# Side-chain swaps in a minibinder against the prohead core protein

A helical tyrosine on the prohead core protein offered this 75-residue minibinder both a ring to pack against and a hydrogen-bonding partner.

Target sequence: MNKFAKMALEGAISELTARAIDYGSAKTRMQMDDGYLTYADNEFETTQAKARYDEAKARVNVIIEEIANVH

Starting binder: MSMEEKIALLRRAAEKKSSEFSEEEKREIYGIAGELLDQAVEPEPDSGETPEEVLRNAYEAPRIAEAALRAAYLS

The two are predicted to dock like this:
């Protein structure tokens, strides 16, 4: 794997990790019902976090397909 | 495969170098890591886990998946 592909994959994996943590946290807050945030606020935050998580997953997949030629 | 089994497998994978994985094994690690992440961030509603347990898993599982992916593809 060339240096540039390795750097891109490392960054994409790091971002995926962060976005997964963000999404999992947002999903968990929706389930806790602690009374501090409205349902609408929690749903909005969770929807945004999911979109970012999906995008981060897609970036990792694209890079892996390019370097591994997965077919 | 349960979340705990995926975690154990990925932790073992994280101890290896990329040269120790065949292309098929790398694909398997990638697939299992993706499944673990999805389970951690979208837990089953009736799993019996407390919100605190779900939150802990949502924090820890992504780090374990990251370590395994780095081992398989970057180490």
């Amino acid at each position: 794997m060339n240096k540039f592909a390795k750097m891109a994959l490392e960054g994409a994996i790091s971002e995926l990790t962060a976005r997964a943590i963000d999404y999992g946290s947002a999903k968990t807050r929706m389930q806790m019902d602690d009374g501090y945030l409205t349902y609408a606020d929690n749903e909005f935050e969770t929807t945004q976090a999911k979109a970012r998580y999906d995008e981060a997953k897609a970036r990792v997949n694209v890079i892996i397909e390019e370097i591994a030629n997965v077919h | 495969m349960s979340m705990e089994e995926k975690i154990a497998l990925l932790r073992r994978a994280a101890e290896k170098k990329s040269s120790e994985f065949s292309e098929e094994e790398k694909r398997e690690i990638y697939g299992i890591a993706g499944e673990l992440l999805d389970q951690a961030v979208e837990p089953e509603p009736d799993s019996g886990e407390t919100p605190e347990e779900v939150l802990r898993n949502a924090y820890e599982a992504p780090r374990i998946a990251e370590a395994a992916l780095r081992a398989a593809y970057l180490s």

That tyrosine, target Y53, met the binder's second helix, while the third helix ran along the target from K6 to T28. All structures and effects on binding were computational predictions, not measurements.

## Mutant 1: S22T + Y30L + L37N

Binder loop residue S22 had no lasting target contact. In helix 2, Y30 hydrogen-bonded to target N61 and packed against N61 and I64, and L37 rested on target L16. Against the starting design, the swaps were predicted to leave a far poorer binder.

T22 stayed unengaged, L30 met target I64, I67 and A68, and N37 hydrogen-bonded to target N61 and the K57 backbone. Binder V41 lost target A20 and Y53. A polar residue at 37 may have displaced the helix, though no swap was isolated.

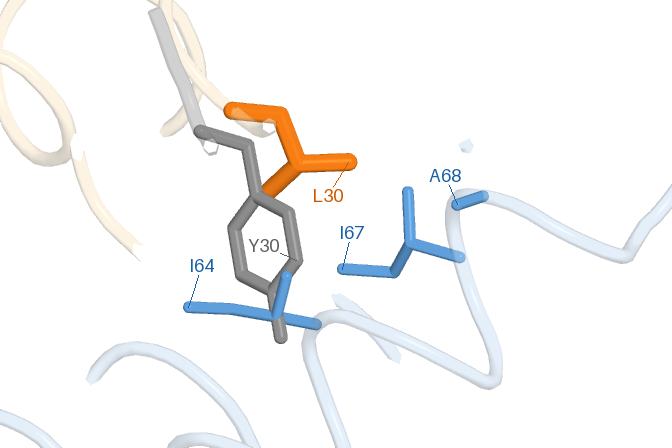
Y30L near target I64, I67 and A68, with the old binder overlaid on the new pose (old side chain gray, new orange, target blue). Here and below, any dashes link polar atoms that lie close in one sampled model; only those that persist from model to model count as bonds in the text.

## Mutant 2: Y30F + L55W + E66T

Binder Y30 hydrogen-bonded to target N61. In helix 3, L55 touched target T28, and E66 lay against target I13 and T17, hydrogen-bonding to the latter. The computed call was worse.

F30 kept its packing without the hydrogen bond, T66 kept the old contacts, and W55 found no steady partner. Nearby helix 3 packing also slipped, perhaps because tryptophan fitted poorly.

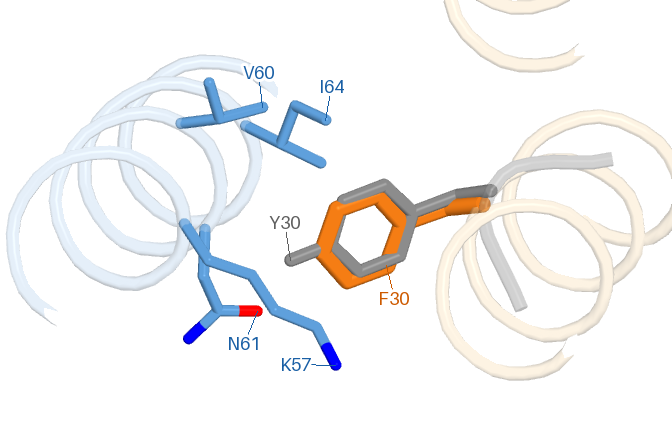
Y30F beside target K57, V60, N61 and I64.

## Mutant 3: E23D

Binder E23, in helix 2, only grazed target A68. The binder bearing E23D was predicted to engage the target about as tightly as the starting design. The shorter aspartate made no lasting contact, suggesting a peripheral position.

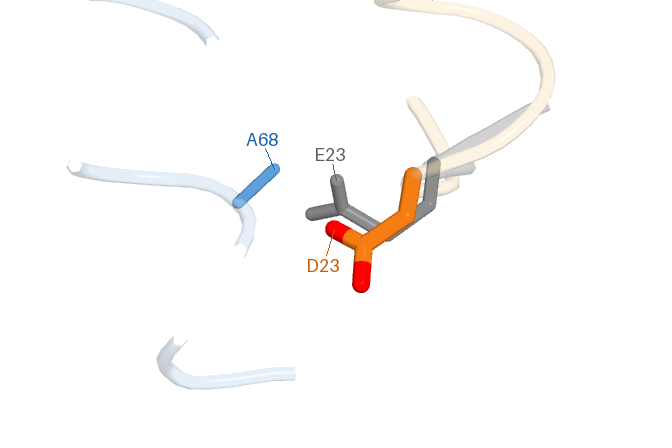
E23D near target A68.

## Mutant 4: V54Q

Binder V54, in helix 3, brushed target T28 and Q31. For V54Q, binding was expected to be stronger than the starting design's, and this mutant became the current lead.

Q54 merely skimmed target T28, so the contacts did not explain the gain. A polar amide may suit this edge of the interface.

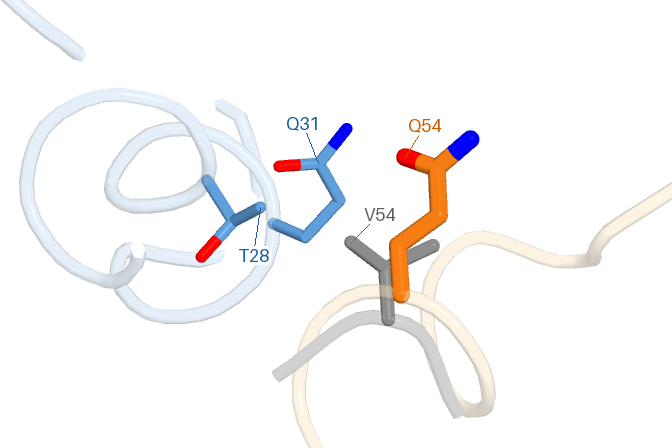
V54Q beside target T28 and Q31.

## Mutant 5: R70K

Binder R70, in helix 3, formed a salt bridge with target E10 and a hydrogen bond with S14. Once R70K was made, the modelled binder gripped about as tightly as the current lead.

K70 packed against target I13 instead, so arginine's polar links appeared replaceable. The swap was not kept.

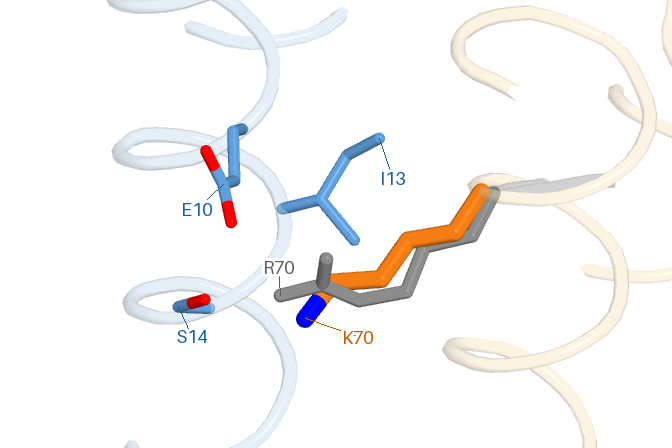
R70K among target E10, I13 and S14.

## Mutant 6: L37E

In the current lead, L37 nestled against target L16 and Y53. L37E was predicted to leave a far poorer binder.

The complex could not be modelled reliably. The likely cause was the cost of burying a carboxylate against a nonpolar patch.

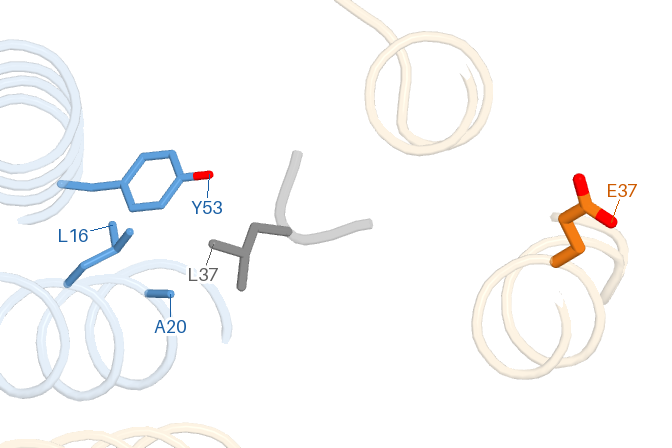
L37E overlaid on the earlier design's pose, with target L16, A20 and Y53.

## Mutant 7: D38Q + L69Q + Y73E

Binder D38, in helix 2, hydrogen-bonded to target Y53 and paired with K57. In helix 3, L69 covered target I13, and Y73 covered target L9 and I64. The computed call was far worse.

No dependable binding geometry emerged. Polar groups at 69 and 73 plausibly clashed with their hydrophobic surroundings, but the swaps were not separated.

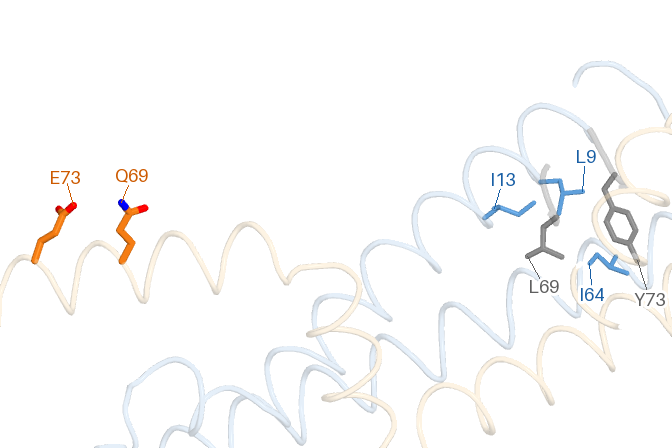
Y73E and L69Q overlaid on the earlier design's pose, with target L9, I13 and I64.

## Mutant 8: Y30L + E49L + Y59R

Binder Y30 contacted target N61 and I64, loop residue E49 had no steady partner, and Y59 in helix 3 lay on target I21 and S25. The binder bearing these swaps was predicted to engage more tightly than the current lead, and replaced it.

L30 packed against target I64, L49 stayed unengaged, and R59 grazed target I21. Binder D38 gained a backbone hydrogen bond with target Y53, possibly reflecting better seating of helix 2. No single swap could be credited, and Y30L had also appeared in the far poorer mutant 1.

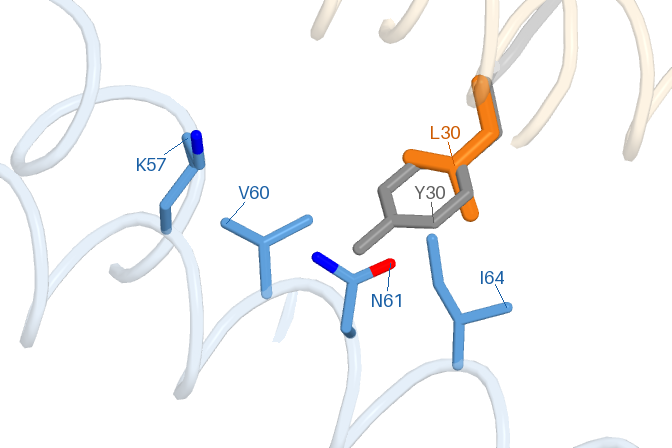
Y30L beside target K57, V60, N61 and I64.

## Mutant 9: D38S

Binder D38 held target Y53 by hydrogen bonding and K57 by a salt bridge. For D38S, binding was expected to be on par with the current lead's.

S38 scarcely reached target Y53, and binder L37 lost its packing there. Aspartate's bonds may have only just repaid the cost of shedding water. The lead retained D38.

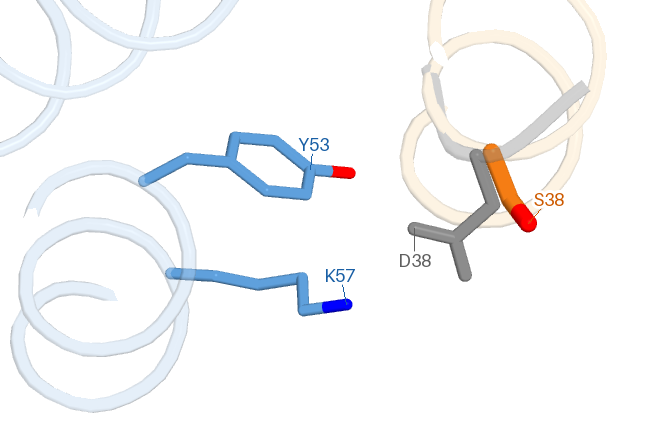
D38S near target Y53 and K57.

## Mutant 10: V41Q + P51I + L55T

Binder V41, in helix 2, sat among target A20, Y23, G24 and Y53. In helix 3, P51 touched target M32 and L55 touched target S25. Once the swaps were made, the predicted grip was about that of the current lead, which stood.

Q41 still packed against target Y23 and made backbone-mediated hydrogen bonds with G24 and K27. I51 brushed target Q31 and M32, and T55 hydrogen-bonded to target T28. New polar bonds may have offset lost packing.

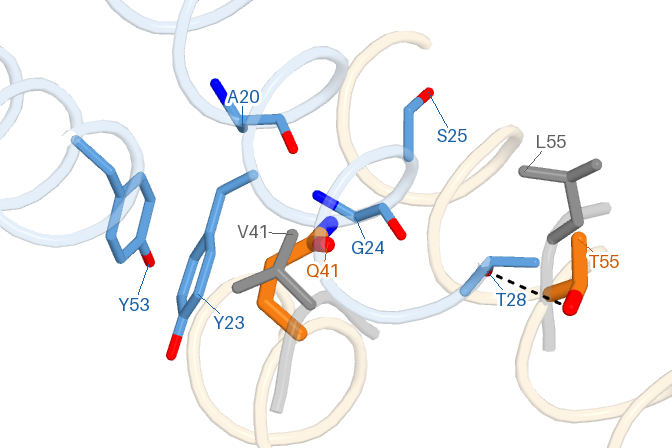
V41Q and L55T with target A20, Y23, G24, S25, T28 and Y53.

## Mutant 11: Y73F

Binder Y73 lay against target L9 and I64. Against the current lead, Y73F was predicted to leave binding essentially unchanged. F73 kept the same partners, suggesting the hydroxyl was dispensable. The swap was not adopted.

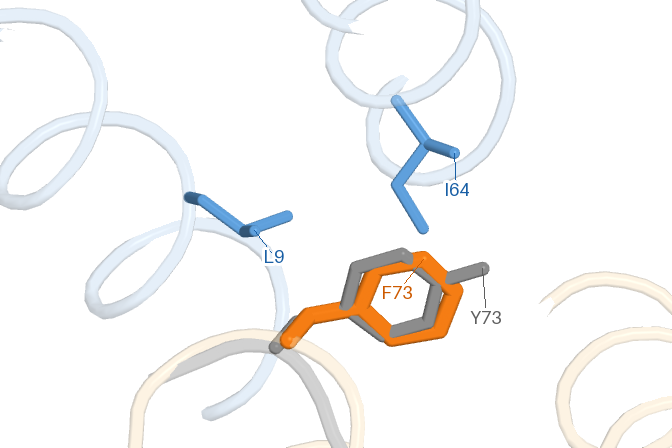
Y73F beside target L9 and I64.

## Mutant 12: L37M

Binder L37 rested on target L16 and Y53. The computed call for L37M was no real difference, and leucine stayed. M37 made the same contacts, probably because methionine is similarly sized and also hydrophobic.

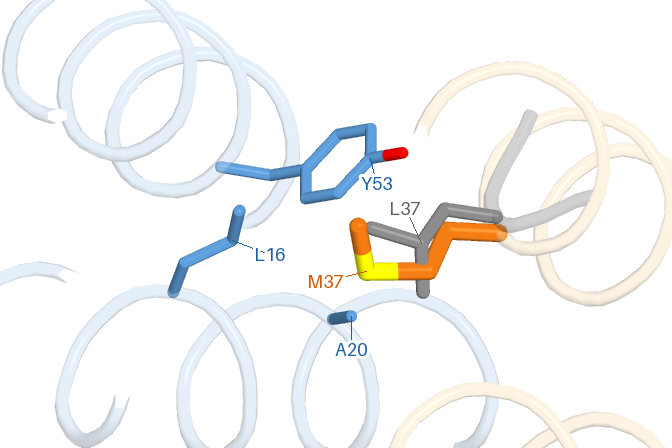
L37M beside target L16, A20 and Y53.

## Mutant 13: L37E + R63W + L69T

Binder L37 contacted target L16 and Y53, R63 in helix 3 skimmed target T17 and I21, and L69 covered target I13. The mutant was predicted to engage far less tightly than the current lead.

Its placement on the target was uncertain. L37E alone had done similar damage and could account for this, leaving the other swaps unjudged.

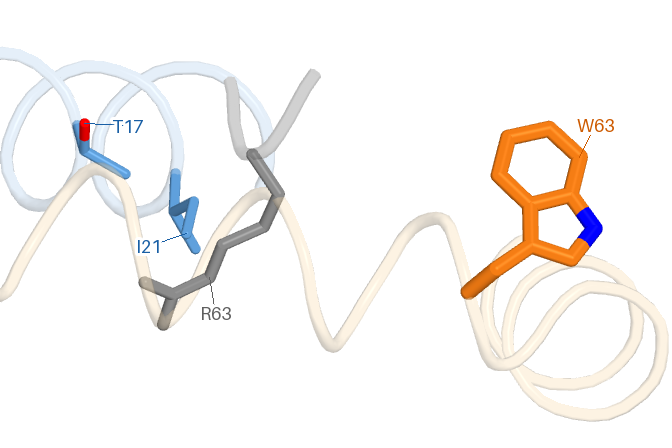
R63W overlaid on the earlier design's pose, with target T17 and I21.

## Mutant 14: R27M + R70Y + Y73I

Binder R27, in helix 2, formed a salt bridge with target E65. R70 bonded to target E10 and S14, and Y73 covered target L9 and I64. For this mutant, binding was expected to be weaker than the current lead's.

M27 lost steady contact, Y70 kept only packing against target E10, and I73 hardly reached target M1, L9 and I64. Thinner packing at 73 and the lost salt bridges may have added up.

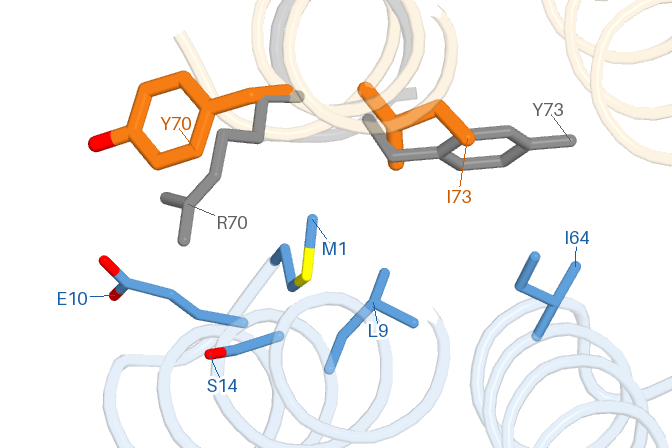
Y73I and R70Y with target M1, L9, E10, S14 and I64.

## Mutant 15: R27Q

Binder R27 paired with target E65. Once R27Q was made, the modelled binder gripped about as tightly as the current lead, which was retained. Q27 only brushed target I64, implying that the salt bridge contributed little.

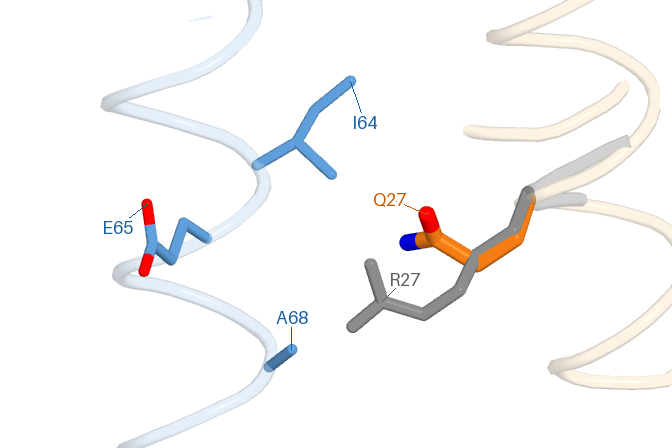
R27Q near target I64, E65 and A68.

## Mutant 16: D38E + E66T + L69F

Binder D38 bonded to target Y53 and K57, E66 contacted target I13 and T17, and L69 also rested on target I13. Against the current lead, the swaps were predicted to leave a far poorer binder.

T66 preserved its contacts, but E38 and F69 only grazed their former partners. Since serine had been tolerated at 38, poor fit of the larger side chains seemed a likelier cause than lost bonds.

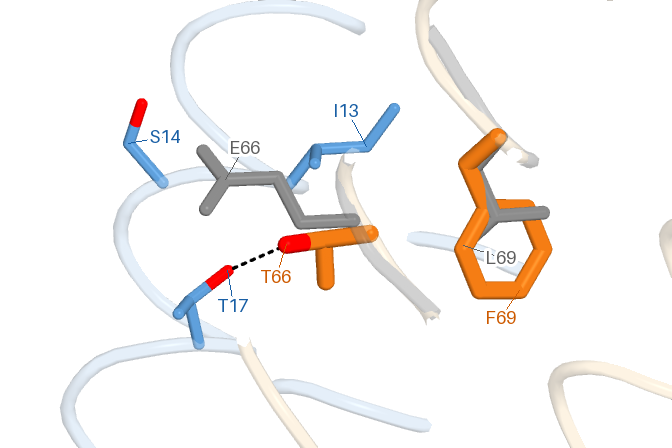
E66T and L69F beside target I13, S14 and T17.

## Mutant 17: L37F + P51Q + E66Y

Binder L37 touched target L16 and Y53, P51 touched target M32, and E66 contacted target I13 and T17. The computed call was worse.

F37 additionally reached target T17 and A20, Q51 stayed on target M32, and Y66 added target S14 but lost the hydrogen bond to T17. Binder loop residue E42 left target Y23 for K27. The bulky rings may have shifted the interface despite their extra contacts.

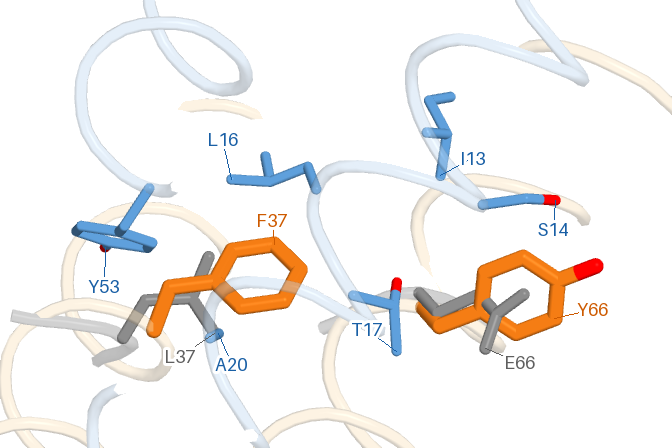
L37F and E66Y with target I13, S14, L16, T17, A20 and Y53.

## The final design

The best design carried Y30L + E49L + V54Q + Y59R, from mutants 4 and 8, and was predicted to bind far better than the start, with a confidently modelled interface.

Final binder: MSMEEKIALLRRAAEKKSSEFSEEEKREILGIAGELLDQAVEPEPDSGLTPEEQLRNAREAPRIAEAALRAAYLS

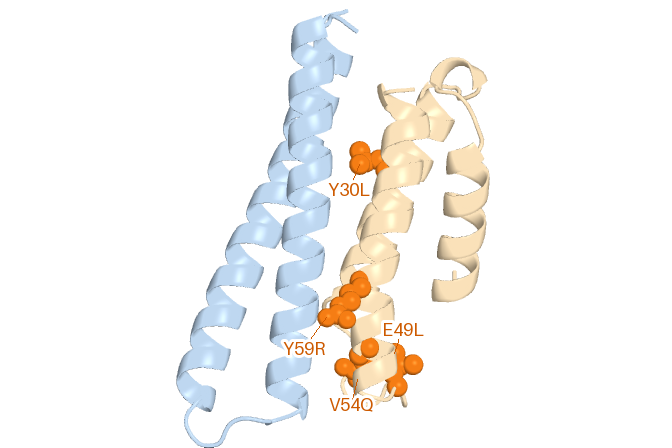
The final complex, with the target pale blue, the binder pale orange and side chains changed from the start as orange spheres.

## What the target wants from a binder

The predictions favored a snug hydrophobic face across helices 2 and 3. The clearest requirement was a medium-sized nonpolar residue at binder position 37, leucine or methionine, against target L16 and Y53. Evidence mostly from combined swaps also favored leucine at 69 over target I13, and tyrosine or phenylalanine at 73 over target L9 and I64. Binder P62 and L74 added packing but were never varied.

Polar contacts were more forgiving: salt bridges from binder positions 27, 38 and 70 could each be given up with little predicted change. Gains came from glutamine at 54 and from L30, L49 and R59 as a set. The predictions argued most clearly against a negative charge at 37 and, less certainly, against polar residues at 37, 69 and 73 or added bulk at 37, 38, 55, 66 and 69.